Student: A helix of the target, a rhodanese domain-containing protein from Cyanophyceae, presents a glutamine to this nanobody.

The target sequence is MISDLVAEVHDLKFRLEWGQPAFTIIDVRDRHTYNYNRITGAMQMPLDELVKRAKSALHPERQIYIYGDSDTQAGYAVQLLRAAGFMNATVLRGGIKAWKIVGGATEGVAA

The starting binder is QVQLVESGGGLVQPGRSLRLSCAASGYDFSIFTHAWYRQAPGKQRELVASIFLESNINYADSVKGRFTISRDNGKNTVYLQMNSLKPEDTAVYYCNVGLKMYWGQGTQVTVSS

This is the structural model for those sequences.
Amino acid sequence: MISDLVAEVHDLKFRLEWGQPAFTIIDVRDRHTYNYNRITGAMQMPLDELVKRAKSALHPERQIYIYGDSDTQAGYAVQLLRAAGFMNATVLRGGIKAWKIVGGATEGVAA
Amino acid sequence: QVQLVESGGGLVQPGRSLRLSCAASGYDFSIFTHAWYRQAPGKQRELVASIFLESNINYADSVKGRFTISRDNGKNTVYLQMNSLKPEDTAVYYCNVGLKMYWGQGTQVTVSS
């Protein structure tokens, strides 16, 4: 199970609707962008503090879905987390844009 | 399911060149960091070069100016062009993806007269 580096938004949405919600969604975009609009339940962890915050907040075996401003940013974040022991860190392909296309729930408001 | 297959190693004389290739499959090639490591007998495996996208390239000091890492996203292949080879470059060279997440089997490079 731990070998998947990338997940599709439709699969995550299906898991939320029909499966056990034992996972964490991390948004590595900046705070302003996160506050404006984010995937429901996503935790914000800026890339430059990602490993520190993840170690303080999450168990290493946690299933983690990561998105950012781009799949390359999310891919870099996954690599940092896996190097730090979070072996179930996975890129959410297409991020919040793809999530909205499949009708996924979002949070945030102009604050 | 992640596979990394190195090729291009061999025995060469000092001053000559070799080009290593690493064919990758089973993952989204373009969004992860790729690297070459090497391990000489009796030594720890060490980073030789890494590439993330086209803009984040790093080299060990011992190979700067002589080795060039590159990649071809269309072929899912990472390359290491090794010029001006020296006996101290003798090692098994390993392809790596994802900051040590996955490794190839290695290819031997021997620089000797």

With each chain numbered sequentially, not by an antibody scheme, what meets that glutamine?

Tutor: That is target Q79. Binder T33 in CDR1 hydrogen-bonds to it, while binder F32 in CDR1 and L99 in CDR3 rest against it. Every structure and outcome here is predicted, with no binding measurements involved.

Student: The first round makes the binder swaps D28T, F32W and S55T. D28 forms a salt bridge with target R93, F32 touches target L5, V6, G75 and Q79, and S55 in CDR2 has no regular partner. What happens?

Tutor: The variant ranks worse, so the start remains the incumbent, our best design so far. No reliable binding geometry emerges, and the swaps' effects cannot be separated.

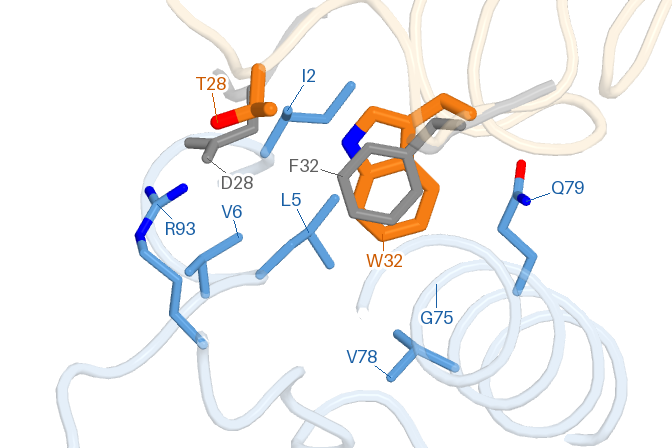
Binder F32W and D28T near target L5, Q79 and R93, with old side chains gray, new ones orange and target residues blue. Throughout, dashed lines are the polar contacts of just the one model drawn; the description keeps to bonds found in a majority of the models.

Student: What about F32L with L99G, where both old residues touch target Q79?

Tutor: The pair scores below the start, and its placement is uncertain. Both side chains shrink, so lost packing is a plausible cause.

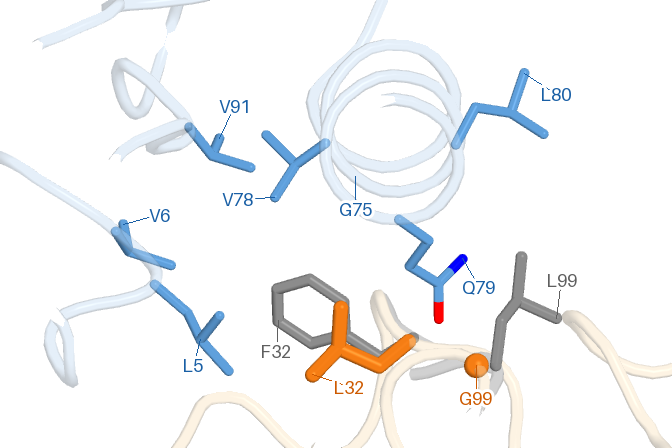
F32L and L99G laid onto the earlier pose, near target L5, G75 and Q79.

Student: In CDR2, L53 leans on target T72, while E54 makes no lasting contact. How do L53G and E54D fare?

Tutor: They rank better, and both enter the incumbent. Neither new residue consistently touches the target, so contacts don't explain the gain. Glycine may let the loop bend more comfortably, but neither swap is tested alone.

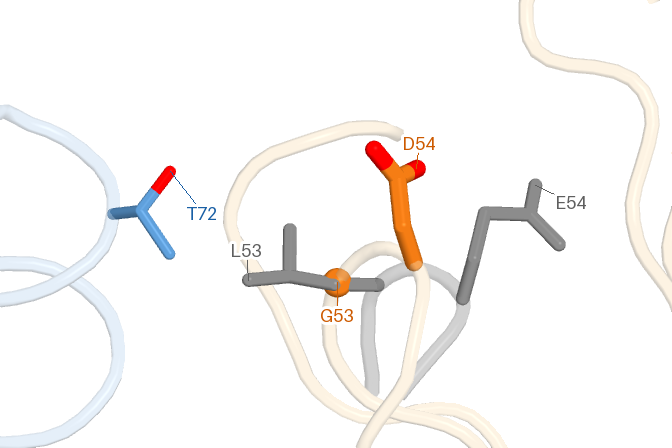
L53G and E54D beside target T72.

Student: Next door, F52 lies against target T72 and Y76. What does F52H do?

Tutor: It is predicted to be very damaging, and the binder has no dependable placement. In this background, the smaller, more polar ring may not replace phenylalanine's packing.

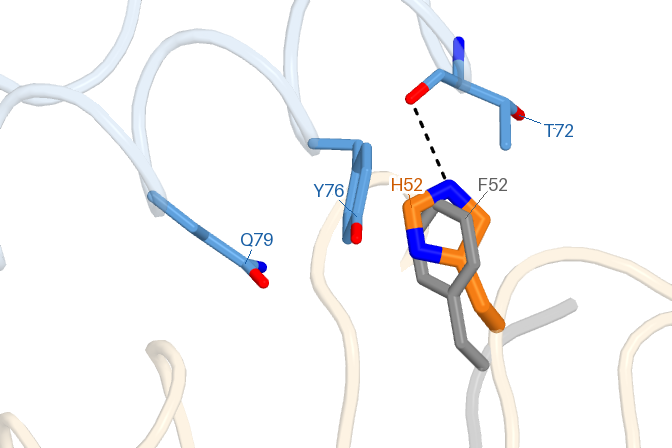
F52H with target T72, Y76 and Q79.

Student: And F32W alone? F32 now touches target L5, G75, Q79 and V91.

Tutor: It ranks worse. Tryptophan keeps those partners and adds target V78, but binder D28 loses its contact with target V6. The larger ring may shift CDR1, so extra contact need not mean a better fit.

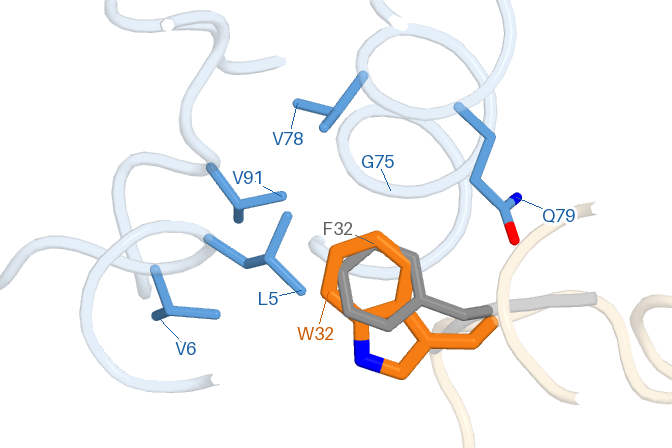
F32W among target L5, V6, G75, V78, Q79 and V91.

Student: D28 touches target V6 and pairs with target R93. What about D28T alone?

Tutor: It scores below the incumbent. Threonine hydrogen-bonds to target R93, but a neutral hydroxyl probably serves that positive side chain less well than a carboxylate.

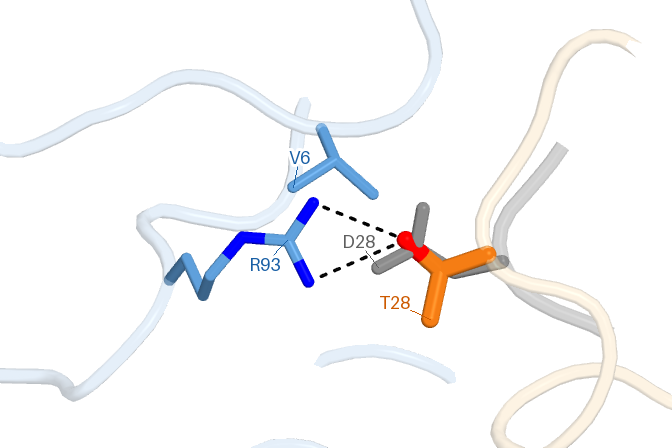
D28T with target V6 and R93.

Student: The next round combines T33V, L99N and Y102F. T33 hydrogen-bonds to target Q79, L99 rests on it, and Y102 in CDR3 touches target I2 and L5.

Tutor: That ranks far worse, with no trustworthy model of the complex. Removing hydroxyls and making a hydrophobic contact polar could each cost something, but no single swap can be blamed.

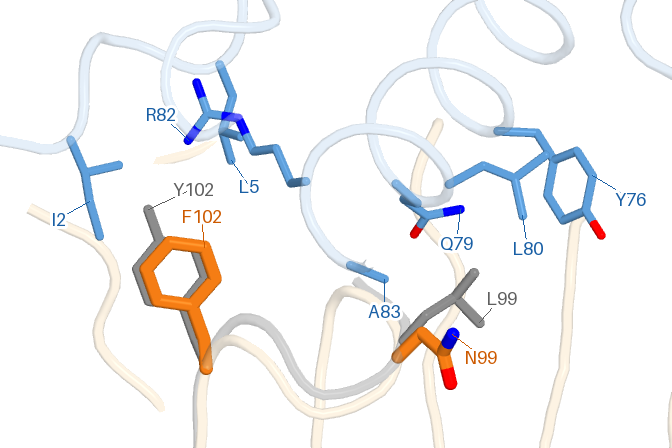
Y102F and L99N laid onto the earlier pose, near target I2, L5, Y76 and Q79.

Student: Now S30D, F32W and F52H come together. S30 in CDR1 has no stable contact, F32 meets target L5, G75, Q79 and V91, and F52 meets target T72 and Y76.

Tutor: The combination is predicted to be advantageous, and all three are carried forward. D30 makes a backbone hydrogen bond to target T72. H52 keeps the old packing and hydrogen-bonds to that threonine's backbone, while W32 adds target I2 and V78. Binder Y27 and V97 also reach target I2, and Y102 reaches target M1, though D28 leaves target V6. Both aromatic swaps rank worse singly, which suggests that these residues depend on one another to seat the binder.

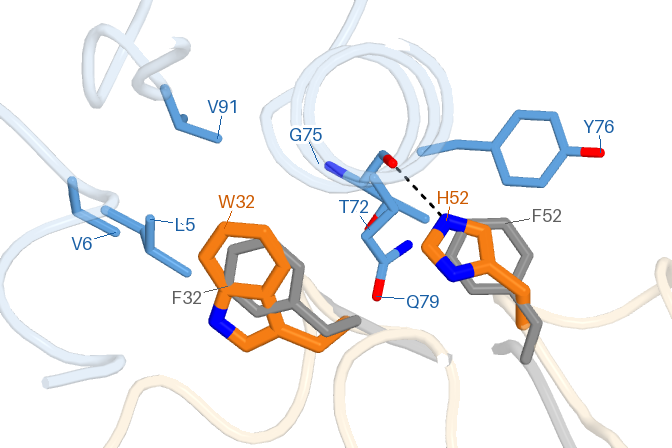
F32W and F52H with target L5, T72, G75, Y76 and Q79.

Student: In this incumbent, I31 in CDR1 lies against target D71. What does I31A do?

Tutor: It is predicted to destabilize the complex greatly, leaving no clear binding mode. A lone methyl group is probably too small to fill the space.

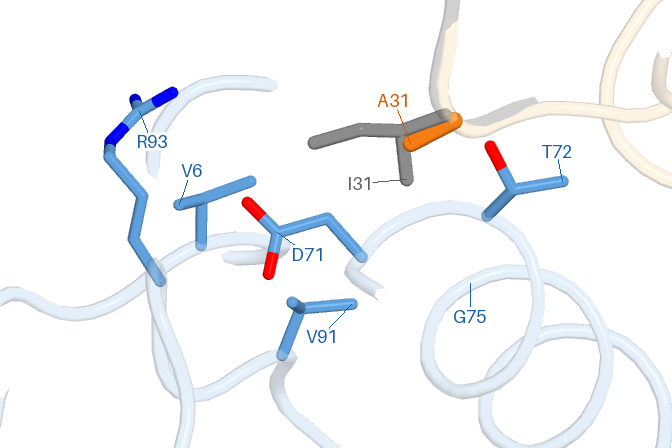
I31A near target D71, T72 and V91.

Student: W32 spans target I2, L5, G75, V78, Q79 and V91. How about W32L?

Tutor: It scores far below the incumbent and cannot be placed reliably. Target G75 has no side chain, which likely leaves a hollow that a broad ring covers better than leucine does.

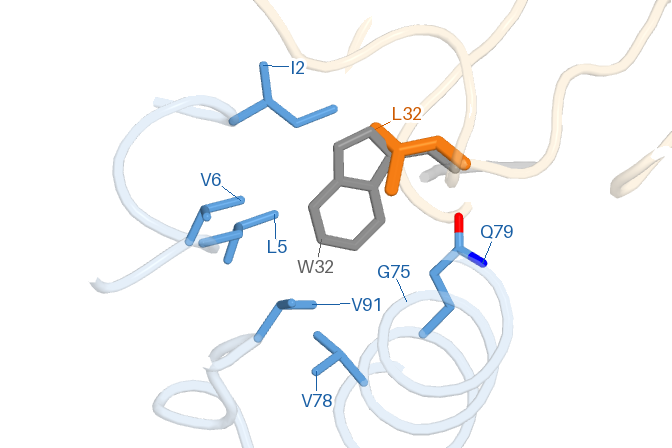
W32L laid onto the earlier pose, among target I2, L5, G75, V78 and Q79.

Student: H52 touches target T72 and Y76 and bonds to the T72 backbone. What happens with H52F?

Tutor: It ranks far worse. Phenylalanine retains the packing but cannot make the hydrogen bond. Binder D30 also loses its bond to target T72, and W32 and V97 lose target I2. With D30 and W32 present, histidine seems to support the wider arrangement.

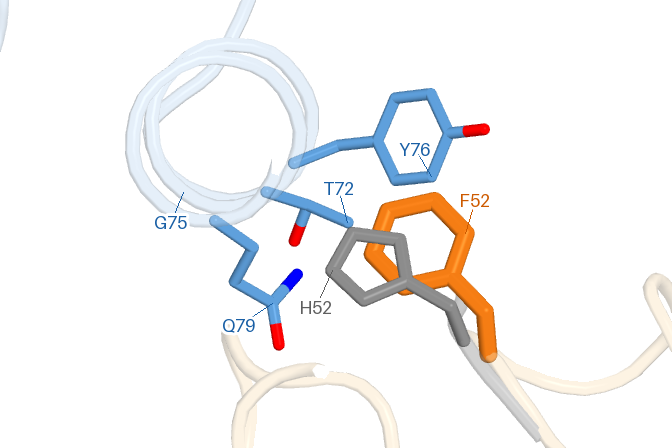
H52F with target T72, G75, Y76 and Q79.

Student: Back in CDR3, L99 rests on target Q79. What about L99M?

Tutor: It is predicted to stabilize the complex and joins the incumbent. Methionine touches target Y76 as well as Q79, although binder Y102 loses a hydrogen bond to the backbone of target I2. The longer, flexible side chain probably follows the helix surface better.

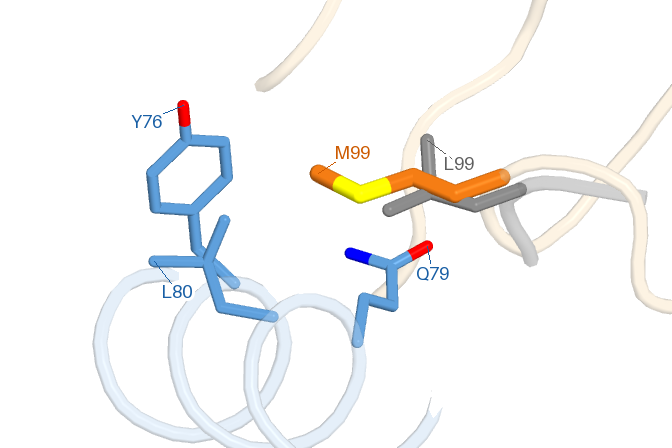
L99M beside target Y76, Q79 and L80.

Student: Its neighbor G98 only grazes target Q79. How does G98D fare?

Tutor: It is predicted to be very damaging, with no convincing bound arrangement. There may be no room for a side chain, or the loop may need glycine's backbone freedom.

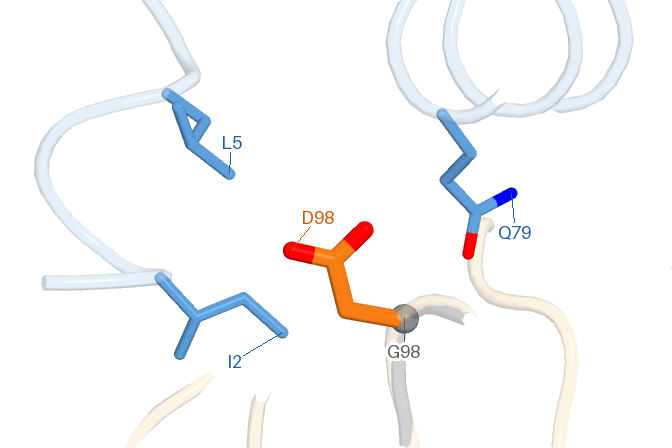
G98D laid onto the earlier pose, near target I2, L5 and Q79.

Student: What if I31, against target D71, gets the swap I31V?

Tutor: It is predicted to be tolerated, ranking about level, so the incumbent keeps isoleucine. Valine only brushes target D71, T72, G75, Y76 and V91. Its branched shape may preserve enough of the bulk that alanine lacks.

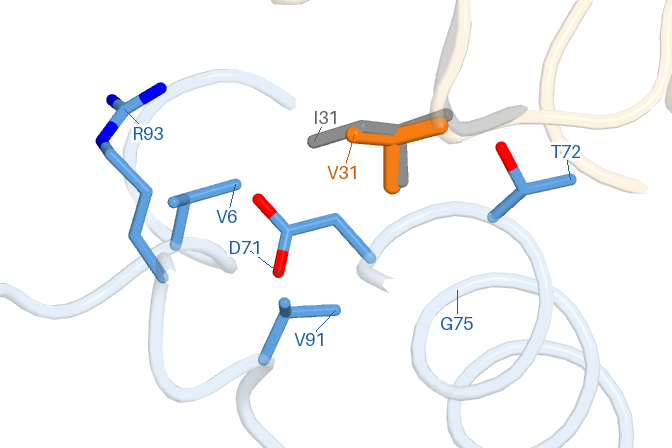
I31V near target D71, T72, G75 and V91.

Student: This round pairs D28T with H52F. D28 has its salt bridge to target R93, and H52 bonds to target T72 and touches target Y76.

Tutor: The pair ranks far worse, and its geometry is unresolved. That agrees with the single swaps, each of which removes a polar interaction.

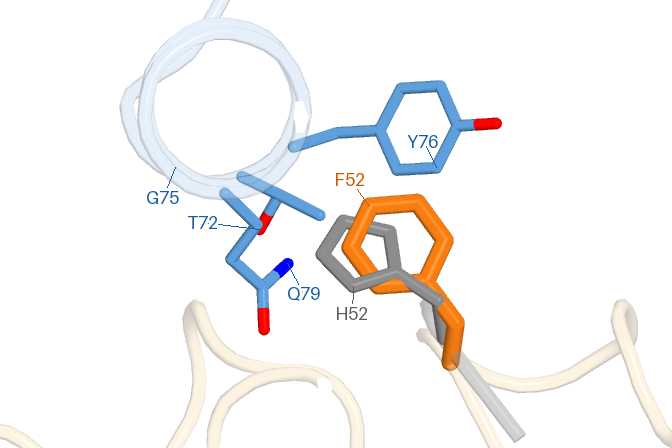
The pair's H52F swap, with target T72, G75, Y76 and Q79.

Student: And G98N, at the glycine that skims target Q79?

Tutor: It scores far below the incumbent, with no settled placement. Asparagine is neutral, so aspartate's charge is unlikely to be the whole problem. Crowding or backbone strain would fit both results.

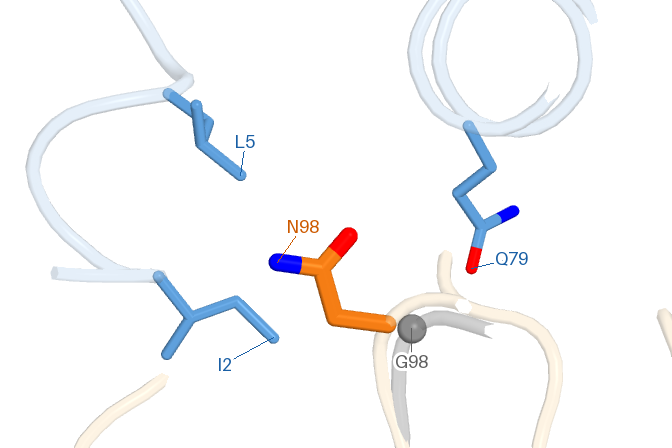
G98N laid onto the earlier pose, near target I2, L5 and Q79.

Student: K100 in CDR3 has no persistent target contact. What does K100E do?

Tutor: It scores above the incumbent and is kept. Glutamate has no regular partner either, but binder Y102 regains its hydrogen bond to the backbone of target I2. Direct contacts at the swapped position don't explain this; reversing the charge might alter loop shape or longer-range attraction.

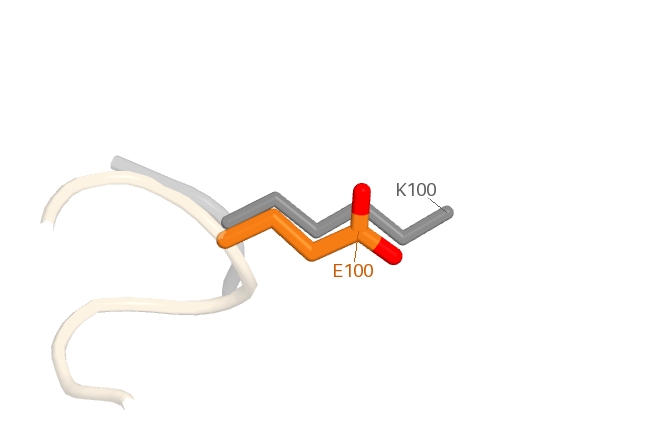
K100E, with no target residue close enough to be drawn.

Student: What about H52F with M99L? H52 bonds to target T72 and touches target Y76, while M99 now lies along target Y76, Q79 and L80.

Tutor: Together they are predicted to be strongly destabilizing. F52 still touches target T72 and Y76 but lacks the hydrogen bond, and L99 reaches only target Q79. Both losses probably matter, given the earlier single swaps.

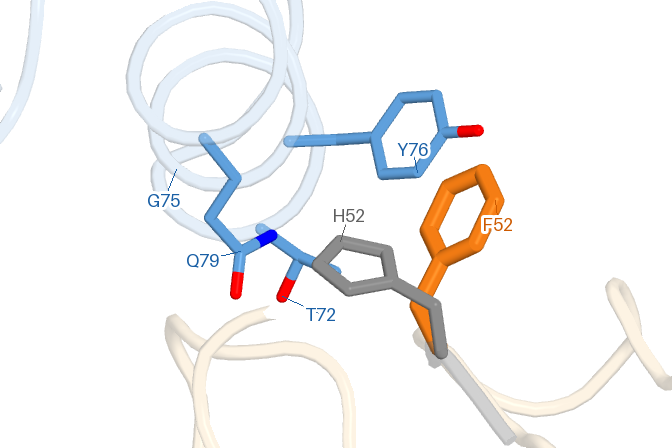
This variant's H52F swap beside target T72, Y76 and Q79.

Student: T33 hydrogen-bonds to target Q79 through both backbone and side chain. What does T33V do alone?

Tutor: It ranks far worse. Valine keeps the backbone bond and rests against the glutamine, but the side-chain bond is gone. Elsewhere, binder I31 gains target V6 and Y102 loses target M1. Since valine and threonine are similar in shape, the missing hydroxyl is the likely cause.

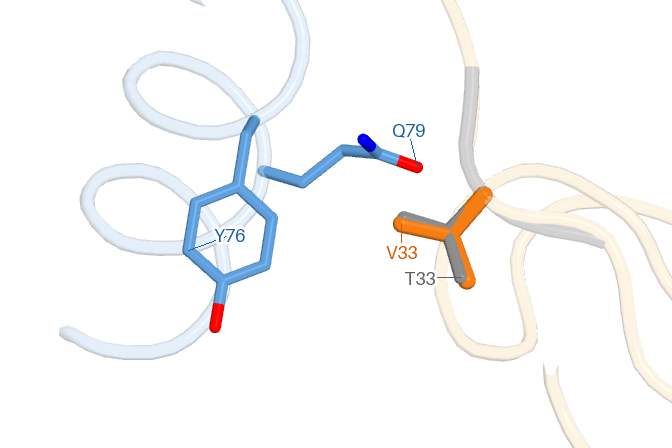
T33V with target Y76 and Q79.

Student: Which design is best overall?

Tutor: The one carrying S30D, F32W, F52H, L53G, E54D, L99M and K100E. It ranks far better than the start, and its interface is predicted with confidence.

Its sequence is QVQLVESGGGLVQPGRSLRLSCAASGYDFDIWTHAWYRQAPGKQRELVASIHGDSNINYADSVKGRFTISRDNGKNTVYLQMNSLKPEDTAVYYCNVGMEMYWGQGTQVTVSS

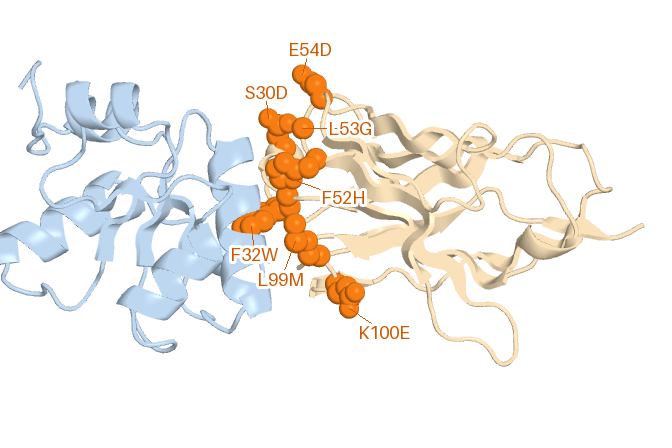
The whole final complex, with the target pale blue, the binder pale orange and side chains that differ from the start as orange spheres.

Student: So what does this target want from a binder?

Tutor: The predictions favor hydrophobic packing bordered by well-placed polar groups. Binder position 32 wants a broad aromatic ring over target L5, G75 and Q79. Tryptophan there and histidine at 52, which bonds to the backbone of target T72, are favored as a set with D30, though neither helps when introduced alone.

Target Q79 is best served by threonine's hydroxyl at binder position 33 and by methionine at 99, which extends to target Y76 and L80. Aspartate at binder position 28 complements target R93, and position 31 suits isoleucine or valine. Binder Y27, V97, M101 and Y102 gather around target I2, though none is tested singly. The binder's G53 and D54 pair and E100 are also favored, despite having no steady hold on the target.

The predictions argue against shrinking binder position 31 to alanine or 32 to leucine, replacing G98 with aspartate or asparagine, removing the charge at 28 or the hydroxyl at 33, and restoring phenylalanine at 52 once D30 and W32 are in place.